Designing a minibinder against a RapZ C-terminal domain-containing protein

The binder covered a patch of a RapZ C-terminal domain-containing protein where an exposed strand lay among helices and loops. The strand offered backbone hydrogen bonds, two aromatic rings and an aspartate, and the helices added hydrophobic side chains.

Target sequence: MLKPMTPHHTASAKVVVRSIGTRHPDAIGLLRSGLYFDLGHLRNPHADRIMRYKTGLSEDVRAHVLSTPGATHLAVQIAEAAKAQLYSFANRNQDPVTVTLACSGGRHRSVVMAEQVAEYLDIDDVPAAVEHLHIHASVIE

Starting binder, 79 residues: ISDIRFMAPRPDTDDPGLYEHDVPASDLELIRDEGDSRIYRARLPDGSSRLVRVFGVIDPDDGEFVPLAIHVLPEAELQ

Predicted structure:
């Protein structure tokens, strides 16, 4: 079960980082706004018999995804893209920015990366919220 | 750069949904090199194109740019 990372930040978030799975029917509506990153090239824990039944919130799945060379730097790059959009001249009202991170199932790679991106934003004092839209699909039900 | 794959809507189609776009390296036109990322125009089989920012790493053994993430850009990004 996913716990909110920062409940008070959710109410005042400037960046909302969403994890999704592209194989789910409701994913298409999420490409119309904000930033969208396809993470399908990252290492996929689903091939491991044990990790496939876990989520990106478990430490072994997180470690597996982040072992992809460059993955931790990628999380920084995504956070910087979100900040660039948030503070851009075109966004004078500083409307919240949505960042959508996708993999096929929405349970592993996108979950890990969304948590990592939000962590970097918190380090930079940018209030961020995380929404895992498909994390519960198979394991919870 | 190696071939890239990403999920996105088909441009100019009545069939809504996310589709897999499998783009061989020969169909990627480099628009801008940003260092740790590159902007490409990806030619699709239907004759249309999509603008993408590819995040990746340089393989130290052969110098190849290895994709990690595809940031699908709005077409207005280059205007």
């Amino acid at each position: 079960m996913l716990k909110p990372m920062t409940p008070h930040h959710t109410a005042s978030a400037k960046v909302v980082v969403r994890s999704i799975g592209t194989r789910h029917p409701d994913a298409i509506g999420l490409l119309r706004s904000g930033l969208y990153f396809d993470l399908g090239h990252l290492r996929n824990p689903h091939a491991d018999r044990i990790m496939r039944y876990k989520t990106g919130l478990s430490e072994d799945v997180r470690a597996h995804v982040l072992s992809t060379p460059g993955a931790t730097h990628l999380a920084v790059q995504i956070a910087e893209a979100a900040k660039a959009q948030l503070y851009s001249f075109a966004n004078r009202n500083q409307d919240p920015v949505t960042v959508t991170l996708a993999c096929s199932g929405g349970r592993h790679r996108s979950v890990v990366m969304a948590e990592q991106v939000a962590e970097y934003l918190d380090i930079d004092d940018v209030p961020a919220a995380v929404e895992h839209l498909h994390i519960h699909a198979s394991v919870i039900e | 750069i190696s071939d890239i794959r990403f999920m996105a809507p088909r441009p100019d189609t009545d069939d809504p949904g996310l589709y897999e776009h499998d783009v061989p390296a020969s169909d990627l036109e480099l628009i801008r090199d940003e260092g740790d990322s590159r902007i490409y125009r990806a030619r699709l089989p239907d004759g249309s194109s999509r603008l993408v920012r590819v995040f990746g790493v340089i393989d130290p053994d052969d110098g190849e740019f290895v994709p990690l993430a595809i940031h699908v850009l709005p077409e207005a990004e280059l205007q």

All structures and outcomes here came from comparing computed models, not from measurements.

At the start, binder I70 and V72 paired with the backbone of target D38 and Y36, while binder R5, F6 and M7 met the same region from another strand. Binder L18 and F55 reached the flanking helices. Each variant was made from the best design so far, the incumbent, and only an improvement was carried forward.

The first variant, L18->V with L68->W, came out far behind in the prediction. Binder L18 had rested against target T22, A27, I28 and L31, and binder L68 against target L42 and G70. The variant could not be placed reliably. Tryptophan may have been too bulky, but the two mutations were not separated.

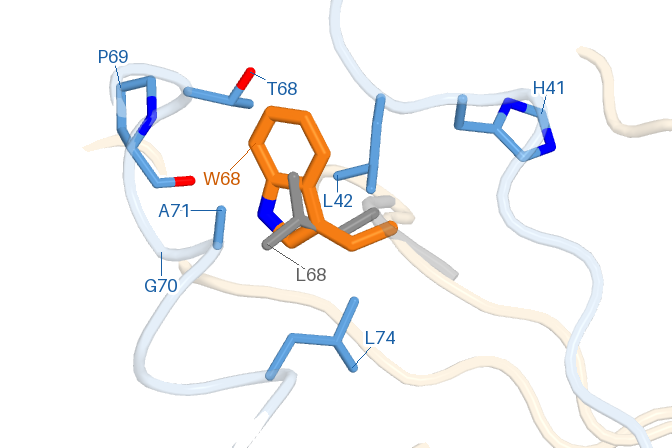
Binder L68->W near target L42, G70 and L74, with the old side chain gray, the new one orange and target residues blue. Throughout, dashed lines are the polar contacts of just the one model drawn; only those that persist from model to model count as bonds in the text.

I4->V with L18->N scored level with the incumbent. Binder position 4 only grazed target H41 either way. The asparagine kept just target L31 of the leucine's partners, and binder D36 lost its hydrogen bond to target H73, suggesting that these lost contacts were dispensable.

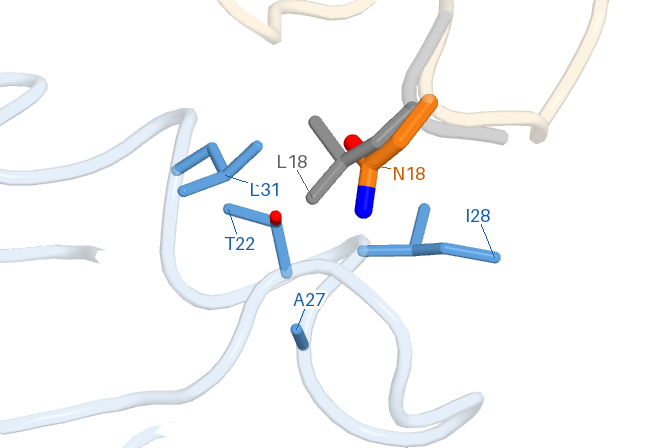
Binder L18->N beside target T22, A27, I28 and L31.

F6->K with D36->Y gave a far poorer predicted binder, with no dependable placement. The mutations removed a ring that lay against target D38 and a carboxylate that bonded to target H73. Either loss, or either new side chain, could have been responsible.

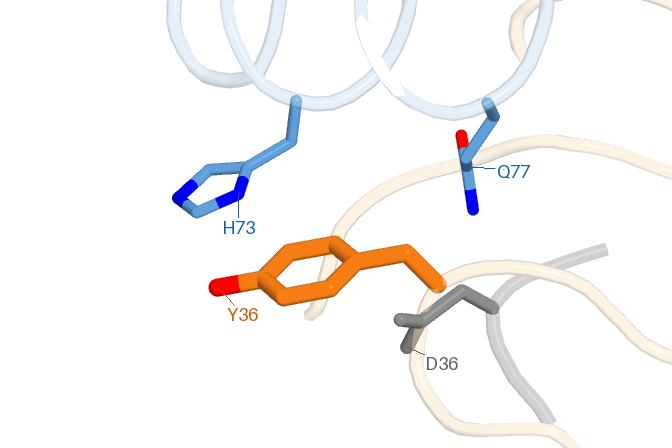
Binder D36->Y beside target H73 and Q77.

R5->N with L68->R scored below the incumbent. The binder docked differently: its position 5 lost a backbone hydrogen bond to target H41, while R68 paired with the backbone of target I140 and formed a salt bridge with target E141. The new polar contacts apparently did not make up for the original fit.

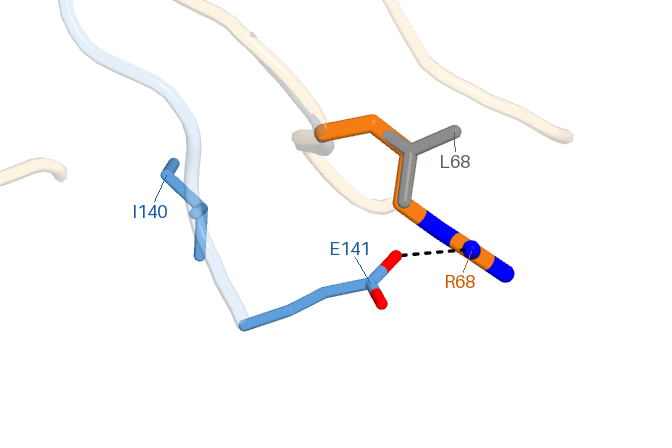
Binder L68->R with target I140 and E141, the old binder laid onto the new pose.

R5->K with F6->Y left the prediction essentially unchanged. Lysine preserved the backbone hydrogen bond to target H41, and tyrosine still lay against target D38, as suited mutations that conserved a positive charge and an aromatic ring.

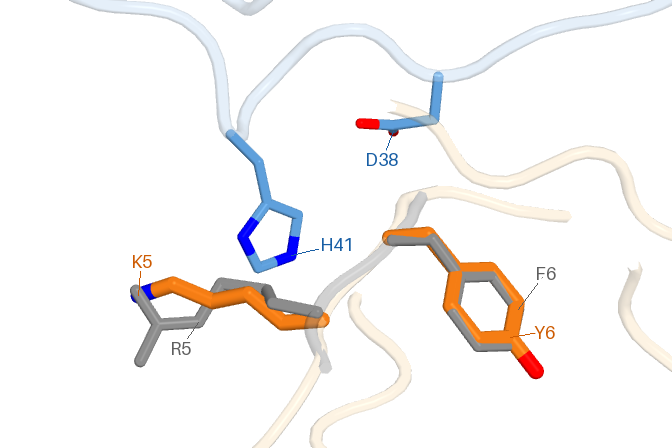
Binder R5->K and F6->Y beside target D38 and H41.

H71->Q came out ahead in the prediction and became the incumbent. Both side chains leaned on target F37, so the contacts did not explain the gain. Flexible, neutral glutamine may simply have fitted better beside the ring.

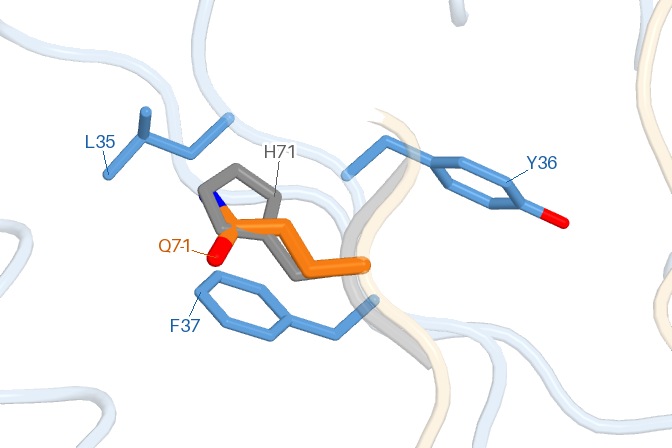
Binder H71->Q beside target L35, Y36 and F37.

M7->V with V72->I was predicted to stabilize the complex, and both were kept. Binder V7 retained the contact with target T22 and the backbone hydrogen bonds to target Y36 and D38. Binder I72 lay against Y36 and restored a backbone pairing with it that the incumbent lacked. Beta-branched residues favor strands, which may have helped at position 7, but neither mutation could be credited alone.

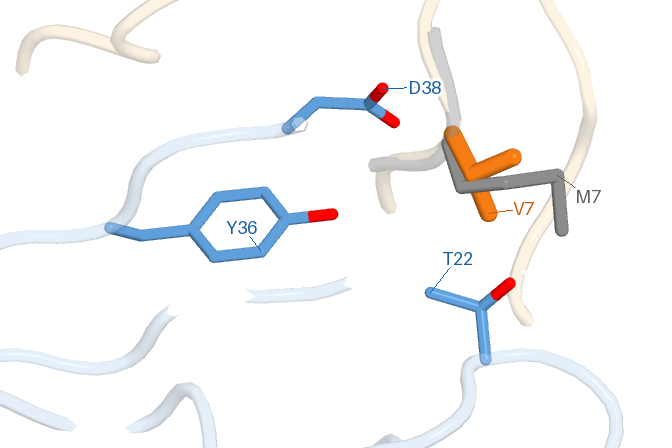
Binder M7->V beside target T22, Y36 and D38.

L68->T made no appreciable difference to the prediction and was not kept. Threonine only brushed target L42, G70 and their neighbors, while binder V57 gained contact with target P69, perhaps offsetting the loss of leucine's closer packing.

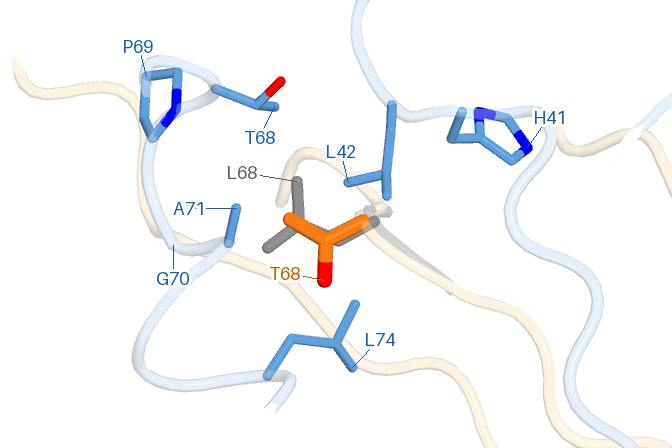
Binder L68->T near target L42, P69 and G70.

I39->V also scored about even with the incumbent. Neither side chain made lasting contact with the target, so removing a methyl group had little to alter at the interface.

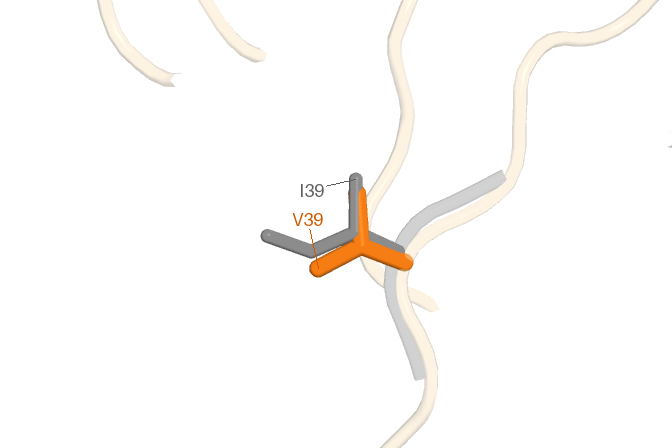
Binder I39->V, with no target residue close enough to draw.

F55->M with I70->Y was a poorer predicted binder. Methionine still reached target F37, L74 and Q77. Tyrosine kept the backbone pairing with target D38 and added a hydrogen bond to target H41, but binder F6 and P67 lost their respective contacts with those two residues. The added bond may have come at the expense of nearby packing, or methionine may have filled the ring's space less well.

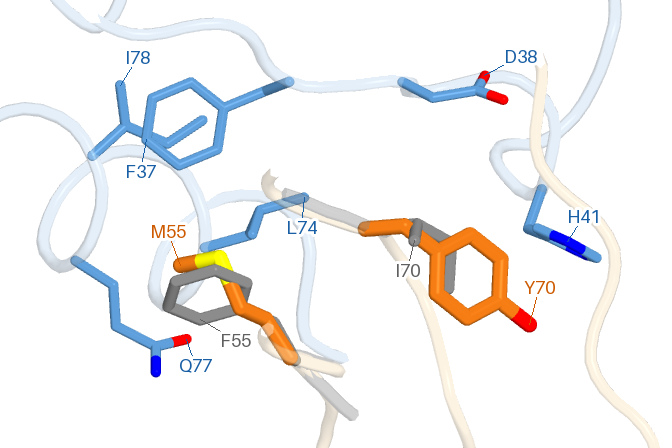
Binder F55->M and I70->Y among target F37, D38, H41, L74 and Q77.

Together, P16->D, R50->Q and L68->T scored above the incumbent and replaced it. Binder position 16 still only skimmed target I28, and position 50 had no stable partner. Binder V57 again met target P69, while binder L18 left target T22. Since L68->T alone had been neutral, the gain probably required at least one of the other mutations, though the contacts did not show why.

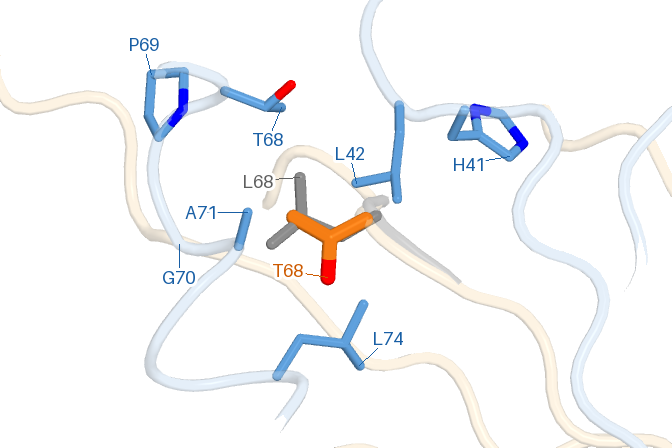
Binder L68->T near target H41, L42, P69 and G70.

I70->K with I72->Y was predicted to destabilize the complex greatly. Lysine formed a salt bridge with target D38, and tyrosine hydrogen-bonded to it and reached target R32. Despite these and other new contacts, binder positions 7 and 72 lost their backbone bonds to target Y36, binder R5 lost its bond to target H41, and binder F6 left target D38. Side-chain bonds seemed a poor exchange for the backbone network.

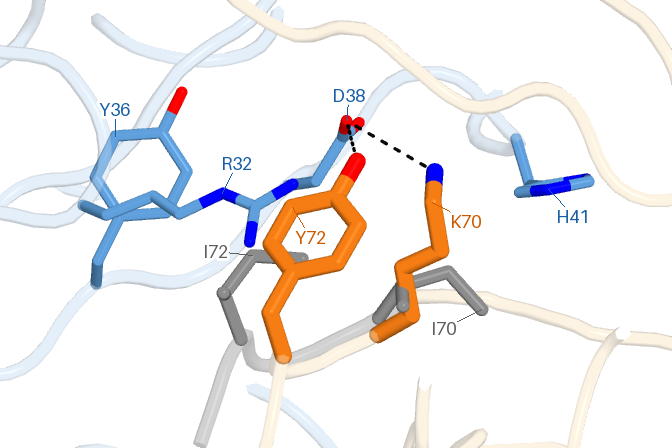
Binder I70->K and I72->Y beside target R32, Y36, D38 and H41.

The variant carrying D16->F, G17->M and Q71->Y fell far behind in the prediction, and no trustworthy arrangement emerged. Binder positions 16 and 17 had been at the fringe near target I28, whereas Q71 had sat directly against target F37. Crowding by tyrosine was plausible, but so was disturbance of the loop by two large hydrophobic residues.

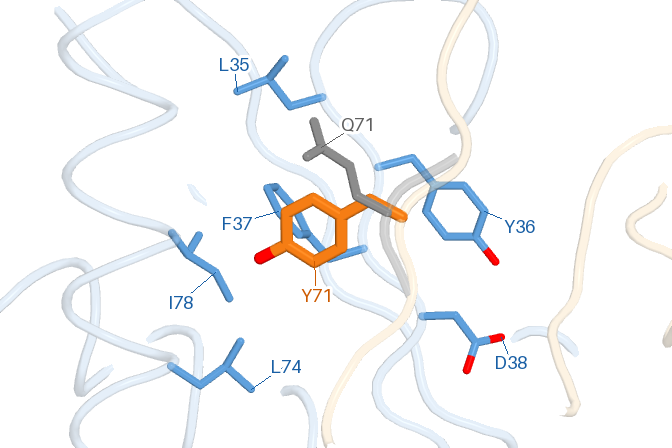
Binder Q71->Y near target Y36, F37 and L74, the variant laid onto the earlier design's pose.

With G17->R, the prediction held steady. Arginine stayed marginal to target I28. Binder D16 gained a salt bridge with target R32 and binder L18 regained target T22, but binder P9 and L18 both withdrew from target I28, so gains and losses may have cancelled.

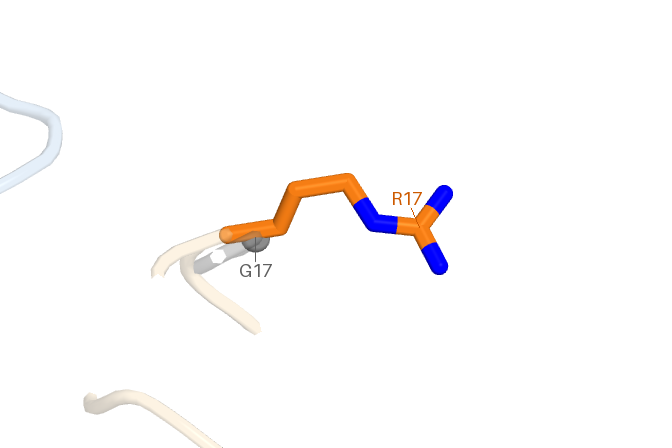
Binder G17->R, with no target residue close enough to draw.

I70->F with I72->W scored far below the incumbent. Both backbone pairings survived, but tryptophan lost the side-chain packing against target Y36. Binder R5, F6 and P9 also lost their respective contacts with target H41, D38 and I28. The larger rings may have pushed the binder's first strand out of place.

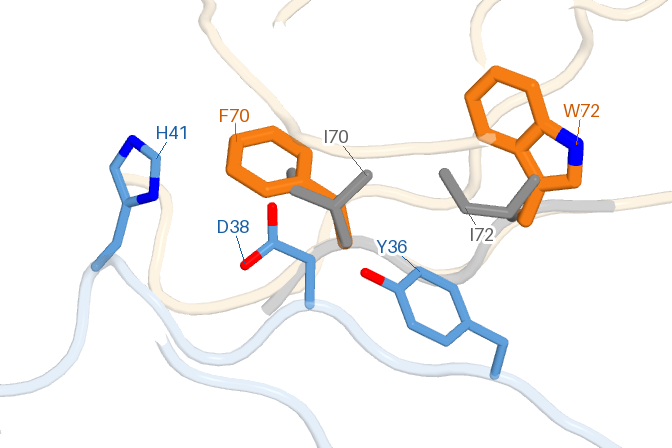
Binder I70->F and I72->W beside target Y36, D38 and H41.

Q71->E produced a much poorer predicted binder. Glutamate still touched target F37, but the binder shifted, losing the bond from its R5 to target H41 and the contact from its V57 to target P69. Because glutamate and glutamine are nearly the same shape, the likely cause was a negative charge against a hydrophobic ring, close to target D38.

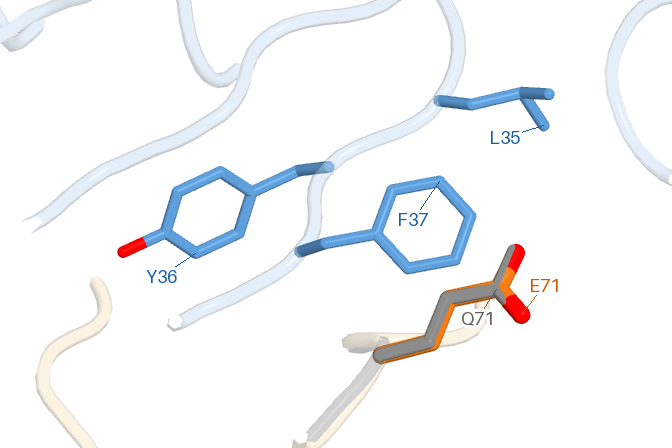
Binder Q71->E beside target L35, Y36 and F37.

I1->M with S26->A made a better predicted binder and was adopted. Both positions lay in binder loops without persistent target contact before or after, leaving the gain unexplained.

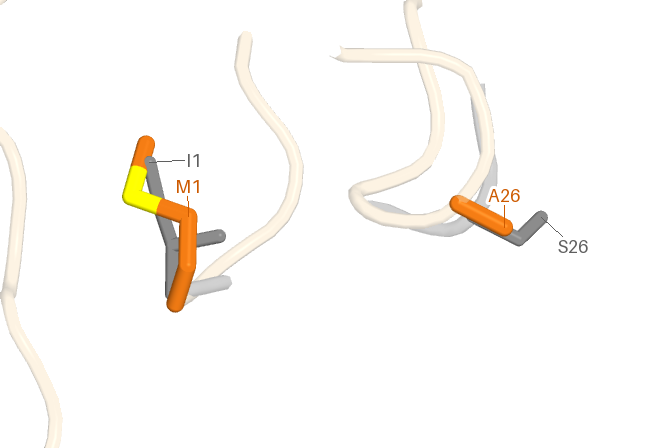
Binder I1->M and S26->A, with no target residue close enough to draw.

This variant was the best overall, scoring far above the start with a confidently predicted interface. It carried I1->M, M7->V, P16->D, S26->A, R50->Q, L68->T, H71->Q and V72->I.

Final binder: MSDIRFVAPRPDTDDDGLYEHDVPAADLELIRDEGDSRIYRARLPDGSSQLVRVFGVIDPDDGEFVPTAIQILPEAELQ

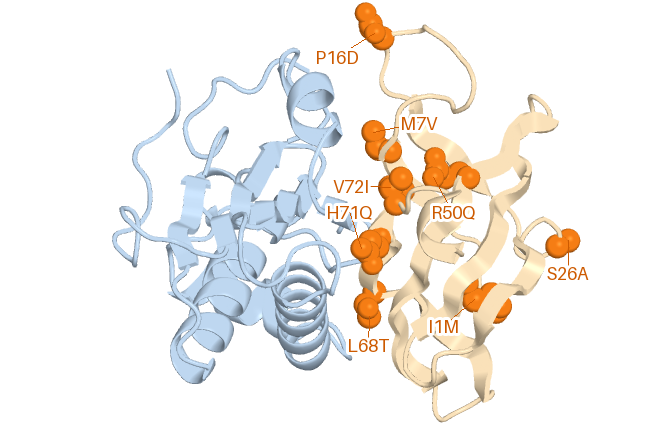
The whole final complex, with the target pale blue, the binder pale orange and side chains that differ from the start as orange spheres.

The predictions favored a binder that held target Y36, D38 and H41 through backbone hydrogen bonds from its positions 5, 7, 70 and 72, with valine at 7 and isoleucine at 70 and 72. They preferred neutral glutamine at binder position 71 against target F37, and accepted arginine or lysine at 5 and phenylalanine or tyrosine at 6. Around this core, binder F55 and A69 covered target L74, position 68 accepted leucine or threonine, and position 18 tolerated asparagine in place of leucine.

The clearest thing to avoid was a negative charge at binder position 71. On the less direct evidence of combined mutations, the predictions also disfavored aromatic rings at 70 and 72, lysine at 70, and tryptophan or arginine at 68. New salt bridges and side-chain hydrogen bonds brought no predicted advantage when the backbone network was disrupted.